# Editing a minibinder against AbiGI

The target is the abortive infection protein AbiGI from Mobiluncus, possibly just one domain of it, and the binder is a 65-residue miniprotein.

Target: MGNVLATGQGGVVTTAEVTEAGFRRESLGDLVNEGKLERYSRGIYTVVDEWPDEMVLLQRRYTRMVFSHETALYLHGLADTAPRRYTVTVPSGYNPRSLADQDLQVYRCNRKLYPLGLTTTVTPYGNGVAAYDRERSLCDLFRGQDVVTEQINFAMREYLDSPEKNLPKLTDYAAKLRVADRVDTYLRTVL

Starting design: PKLSESEKLYAILKLRVVRAQITHELYEPAGVFTTGSEEAKRDAREKVKALNELTAALIEIVLAQ

Computed backbone of the complex, before any changes:
Amino acid sequence: MGNVLATGQGGVVTTAEVTEAGFRRESLGDLVNEGKLERYSRGIYTVVDEWPDEMVLLQRRYTRMVFSHETALYLHGLADTAPRRYTVTVPSGYNPRSLADQDLQVYRCNRKLYPLGLTTTVTPYGNGVAAYDRERSLCDLFRGQDVVTEQINFAMREYLDSPEKNLPKLTDYAAKLRVADRVDTYLRTVL
Amino acid sequence: PKLSESEKLYAILKLRVVRAQITHELYEPAGVFTTGSEEAKRDAREKVKALNELTAALIEIVLAQ
């Protein structure tokens, strides 16, 4: 017999999870008063003295946020350094003030391109979060840089060495994201 | 004496924390699921499955208290 709490993220829990599992929401308040939980934001709690999965916390708070660019590259093993702050994409029309108190680098994307490459990937704690796939993340990297950088070189070498590479998908995304000439030129240079 | 509702919830949340801590090295970007051989990934998947089954069983025991 499965319990919804058994499938959740370690030290991060929501009011919805608790009530869906059959607990009274007052149990969360009791645990906060006892110093065992801390209220992260409305409806989201963390276990005191534990290191919660910050990526899950952010995305449960800001559900339209997609991990992108340097962060998505890092999650896919396509970056040689961790980003100093999370890089995320939100759809156009999203109110950026809700993110102002977070140390994030925020990108905006029109509604047509926002879903392109959207998938679930795994955080360092084994939890699913919304992020762009490898091909979208590579195209975003090209889009943000006018010249071939060492970041581009590292990401592309790792991607091309992977058995999971999908060049037709990469070139299709590159056309849609308007970096086809740069991606095609790069591929002809290194292949 | 039996566990209160809040004691059950807290115990369950602590079990989830321990599960996450055990799997952290496997899932981090330098870990086996990103960089490992197919054999190593299979072994890691089996460990995660066993840990998830153990966690679920312990949660059911806590709920029965």

The binder lays its first helix across the target. Near one end, its Leu9 sits among the target's Val18, Phe23, Ser27, Leu28 and Leu31. Midway, its Arg16 and Arg19 hydrogen-bond to the backbone of a target loop, and its Lys14 forms a salt bridge with the target's Glu50. Farther along, its His24 and Tyr27 rest against the target's Pro124.

All structures and outcomes here are computed rather than measured, with each design judged at its predicted interface. The starting design is the first lead.

## Leu9→Met + Glu28→Leu

What Leu9→Met + Glu28→Leu does, basically, is reduce predicted binding. Methionine reaches the same target residues as leucine, and binder position 28 only grazes the target's Pro124 either way. The binder's His24 slips off that proline, but the contacts offer no clear explanation. The lead stays.

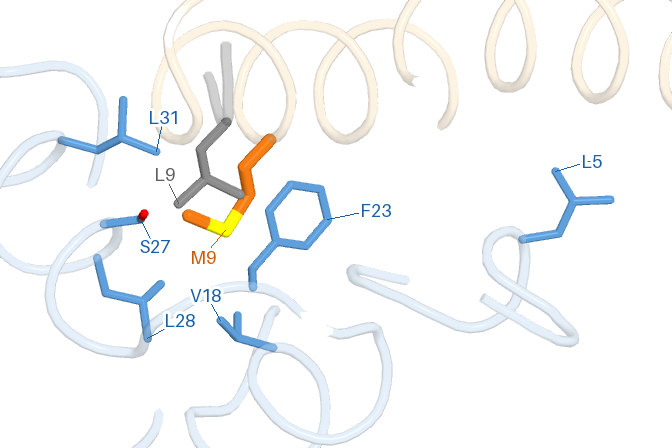
Leu9→Met near the target's Val18, Phe23, Leu28 and Leu31, with the old side chain gray, the new one orange and target residues blue. Each close-up shows one of several predicted models, with close polar atoms joined by dashes; some don't hold up in repeat predictions, and the text doesn't count them.

## Leu9→Tyr + Tyr27→Ala

With Leu9→Tyr + Tyr27→Ala in place, the target is predicted to be engaged far worse than by the current lead. No reliable binding arrangement emerges. Tyrosine may be too bulky and polar for leucine's greasy pocket, while alanine removes the ring that lay against the target's Val122, Pro124 and Gly126. Either could be responsible, and both are dropped.

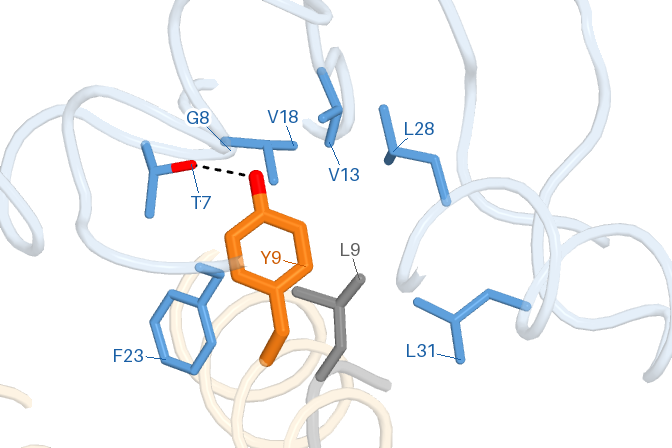
Leu9→Tyr with the target's Val13, Val18, Phe23, Leu28 and Leu31.

## Leu13→Phe + Arg19→Lys

Against the current lead, Leu13→Phe + Arg19→Lys loses on predicted affinity. Phenylalanine keeps leucine's target partners, Val13 and Leu37, and adds Thr7, Gly8 and Leu28, but the binder's Leu9 loses touch with the target's Val18 and Leu28. Lysine gives up arginine's bonds to the backbone of the target's Ala6 and Gly8. Crowding or lost bonds could explain the result, and neither edit is kept.

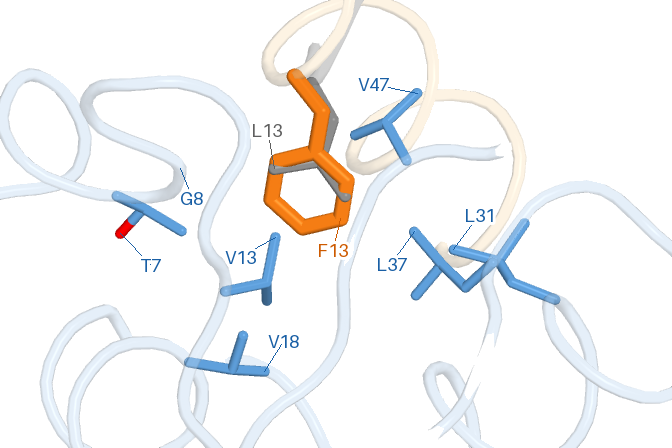
Leu13→Phe among the target's Thr7, Gly8, Val13 and Leu37.

## Arg16→Lys

Once Arg16→Lys is made, binding is expected to stay about level with the current lead. Arginine hydrogen-bonds to the backbone of the target's Leu5, Gly10 and Val12, whereas lysine bonds to that of Val4, Leu5, Thr7 and Gly8. The loop seems to offer interchangeable partners. Arginine remains for the next mutant.

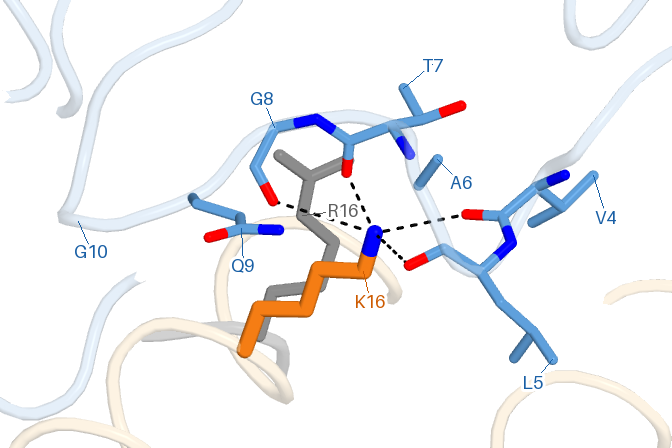
Arg16→Lys beside the target loop from Val4 to Gly10.

## Ala20→Arg

Assuming the binder acquires Ala20→Arg, the modelled complex is about as stable as before. Alanine only brushes the target's Gly10 and Tyr125. Arginine leans on both, forms a salt bridge with Glu50 and bonds to the Trp51 backbone, while the binder's His24 loses its packing against the target's Pro124. The cost of immobilizing and desolvating arginine may cancel the gains. Alanine stays.

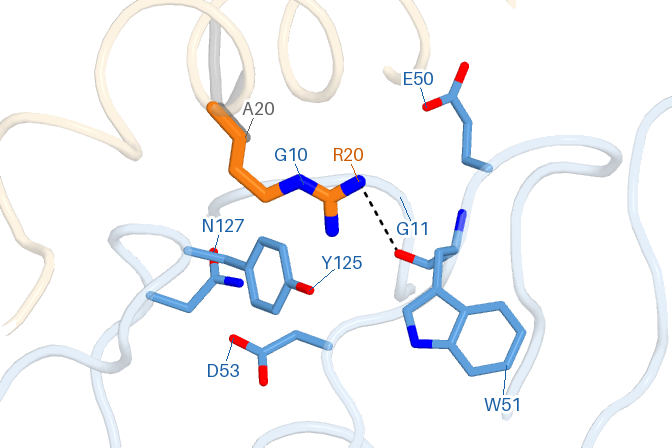
Ala20→Arg with the target's Gly10, Glu50, Trp51 and Tyr125.

## Ser6→Ala + Ile12→Val

What Ser6→Ala + Ile12→Val does is leave predicted binding roughly as it was. Like serine, alanine touches the target's Ser27 and Leu31, suggesting the hydroxyl is dispensable. Valine keeps isoleucine's contact with the target's Leu5 but no longer reaches Phe23. The pair is tolerated, though not carried forward.

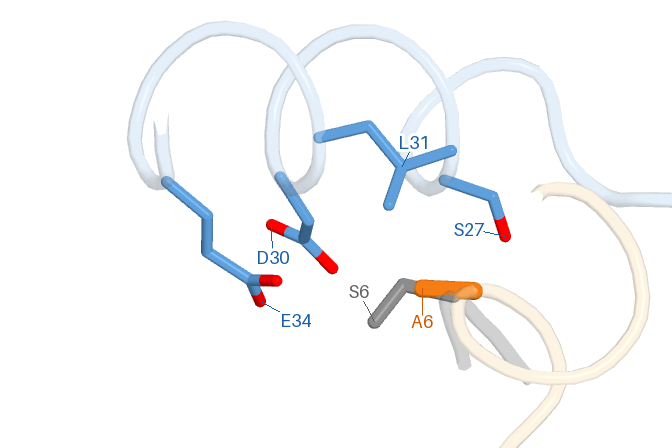
Ser6→Ala next to the target's Ser27 and Leu31.

## Glu5→Tyr

With Glu5→Tyr in place, the target is predicted to be engaged better than by the current lead. Glutamate touches the target's Phe23 and Arg24 and hydrogen-bonds to Ser27 and the Arg24 backbone. Tyrosine keeps only the Phe23 contact, but a ring may suit this partly hydrophobic edge better than a charge. Elsewhere, the binder's Leu9 reaches the target's Leu5, and its Arg16 pairs with the target's Glu17, so the benefit could be indirect. This mutant becomes the lead.

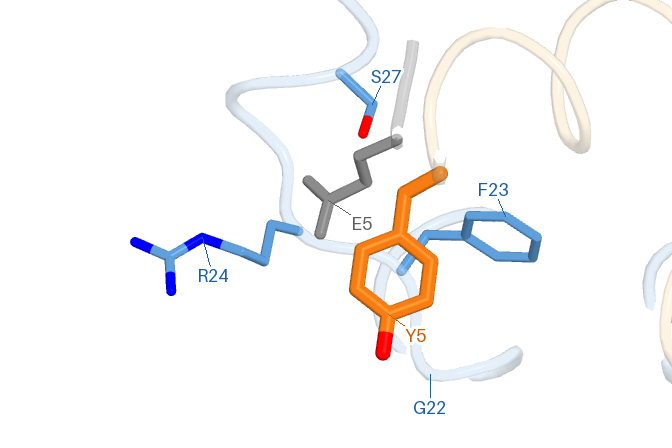
Glu5→Tyr near the target's Phe23, Arg24 and Ser27.

## Ser6→Met

Against the current lead, Ser6→Met loses heavily on predicted affinity. Serine nestles against the target's Ser27 and Leu31, while methionine leaves Ser27 and extends to Asp30 and Glu34. The binder's Arg19 also loses its bonds to the target's Ala6 and Gly8. Since alanine was tolerated, the long side chain probably lacks room and shifts the helix. Serine stays.

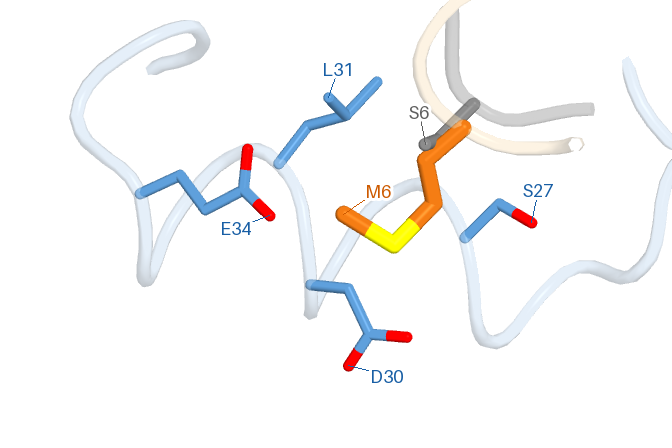
Ser6→Met with the target's Ser27, Asp30, Leu31 and Glu34.

## Leu9→Phe + Leu13→Val

Once Leu9→Phe + Leu13→Val is introduced, binding is expected to fall far below that of the current lead. Phenylalanine occupies the same pocket, trading the target's Leu5 for its Val13. The shorter valine loses the target's Leu37, and the binder's Val17 comes away from the target's Val47. Enlarging one leucine apparently cannot compensate for shrinking its neighbor, so both are retained.

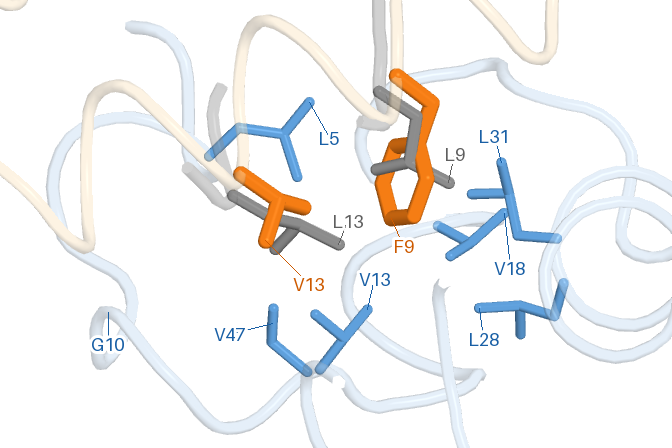
Leu9→Phe + Leu13→Val with the target's Val13, Val18, Leu28, Leu31 and Val47.

## Ala20→Trp

Assuming the binder acquires Ala20→Trp, the modelled complex is much less stable. Tryptophan keeps alanine's contact with the target's Tyr125, bonds to its backbone and reaches Gly10. However, the binder's Thr23 loses Tyr125, and its Arg16 loses the salt bridge to the target's Glu17. Flexible arginine was tolerated here, so rigid bulk may be the problem. The edit is discarded.

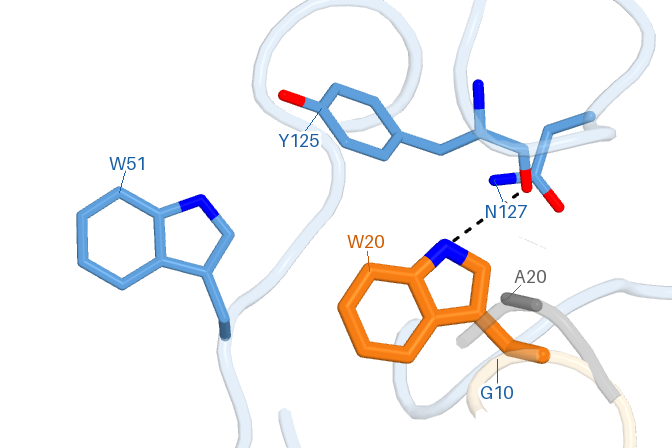
Ala20→Trp near the target's Gly10, Trp51 and Tyr125.

## Leu9→Pro

What Leu9→Pro does, basically, is cut predicted binding sharply, leaving no dependable placement on the target. Proline cannot donate the backbone hydrogen bond a helix needs, and it lacks leucine's reach toward the target's Val18, Phe23, Leu28 and Leu31. It probably disturbs both helix and pocket. The lead is unchanged.

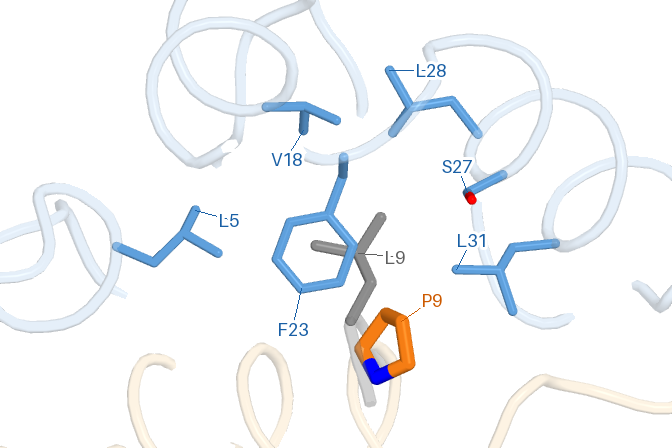
Leu9→Pro laid onto the earlier design's pose, with the target's Val18, Phe23, Leu28 and Leu31.

## His24→Phe

With His24→Phe in place, the target is predicted to be engaged about as well as by the current lead. Both rings lie against the target's Pro124 and Tyr125, so a flat surface seems to matter more than histidine's polar atoms. Histidine is retained.

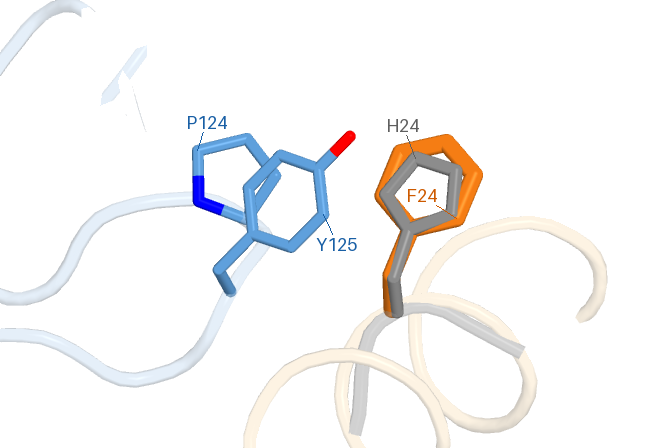
His24→Phe against the target's Pro124 and Tyr125.

## Val17→Ile + Ile59→Glu

Against the current lead, Val17→Ile + Ile59→Glu wins on predicted affinity. Isoleucine keeps valine's contacts with the target's Val47 and Glu50 and adds Gly11, and the binder's Leu13 now reaches Val47 too. On the binder's second helix, glutamate gives up isoleucine's contact with the target's Ala6 and finds no lasting partner. Fuller packing around Val47 is plausible, but neither edit is tested alone. Both join the lead.

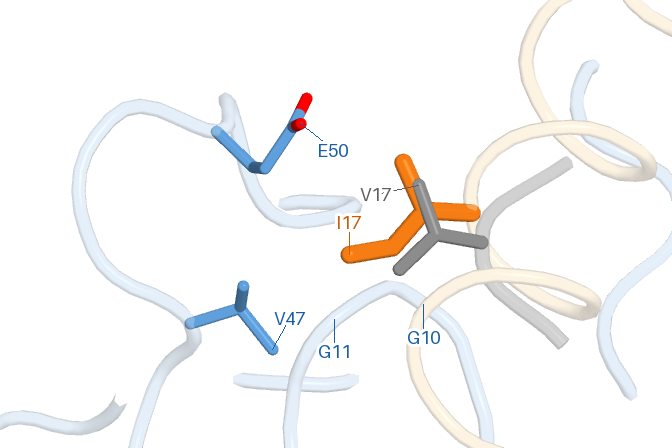
Val17→Ile with the target's Gly11, Val47 and Glu50.

## Tyr27→Pro + Leu63→Phe

Once Tyr27→Pro + Leu63→Phe is made, binding is expected to drop steeply relative to the current lead. Phenylalanine touches the target's Phe23 just as leucine did. Proline loses tyrosine's hold on the target's Pro124, and the binder's Phe33 comes away from the target's Leu75, Thr123 and Pro124. Proline may distort the helix end and the following loop, although the pairing leaves that uncertain. Neither edit is kept.

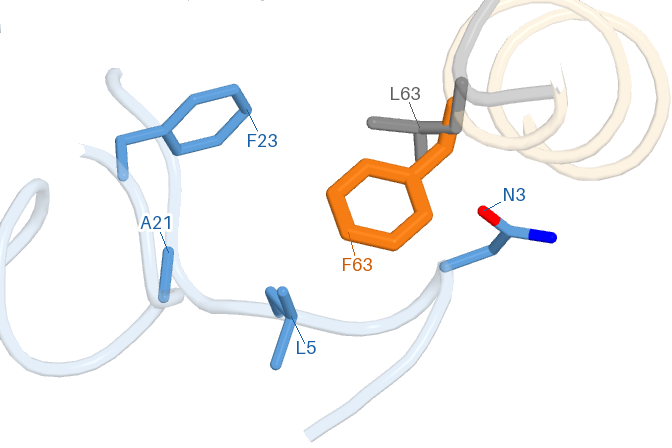
Leu63→Phe near the target's Leu5, Ala21 and Phe23.

## Arg16→Gln

Assuming the binder acquires Arg16→Gln, the modelled complex is more stable. Glutamine still touches the target's Leu5 but lacks arginine's bond to its backbone. Meanwhile, the binder's Arg19 gains hydrogen bonds to the target's Asn127 and Tyr125 backbone, and its Ile12 regains the target's Phe23 as its Tyr5 loses it. Given lysine's earlier tie, a shorter, neutral side chain may let the neighbors settle more favorably. The edit is kept.

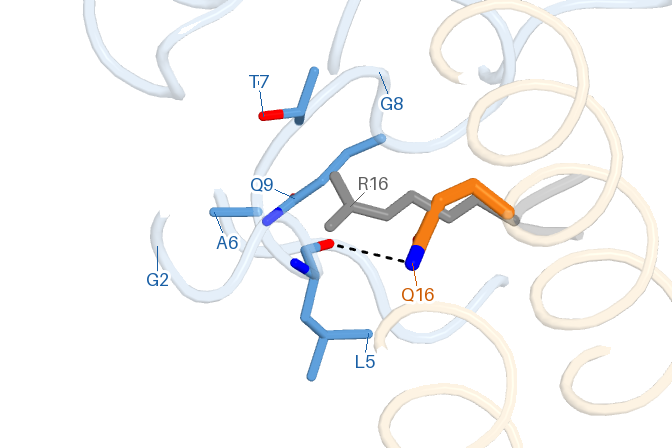
Arg16→Gln beside the target's Leu5, Ala6, Thr7 and Gly8.

## The final design

The best design carries Glu5→Tyr + Arg16→Gln + Val17→Ile + Ile59→Glu. Its interface is confidently modelled, and its predicted binding is far better than the starting design's.

Final design: PKLSYSEKLYAILKLQIVRAQITHELYEPAGVFTTGSEEAKRDAREKVKALNELTAALEEIVLAQ

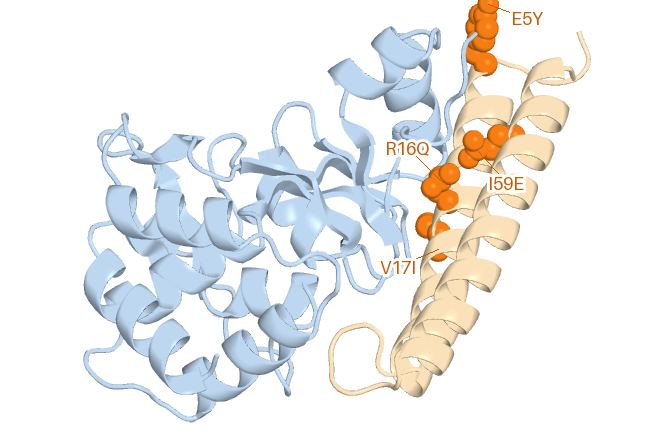
The whole final complex, with the target pale blue, the binder pale orange and the side chains that differ from the start as orange spheres.

## What this target wants

The predictions favor a continuous helix with medium-sized aliphatic side chains at its center. The binder's Leu9 fills the pocket around the target's Val18, Phe23, Leu28 and Leu31, its Leu13 covers the target's Val13 and Leu37, and its Ile17 meets the target's Val47. Every mutant that replaces either leucine fares worse, though most carry a second edit.

Around that core, the models prefer tyrosine to glutamate at binder position 5, a small residue at 6 and neutral glutamine at 16. The binder's Lys14 and Arg19 supply polar links to the target's Glu50 and Asn127. At the far end, the binder's rings at 24, 27 and 33 gather around the target's Pro124, with histidine or phenylalanine serving at 24.

The predictions argue against methionine at binder position 6, tryptophan at 20 and proline in the binding helix. Extra contacts alone are a poor guide, since a larger side chain can gain partners while its neighbors lose theirs.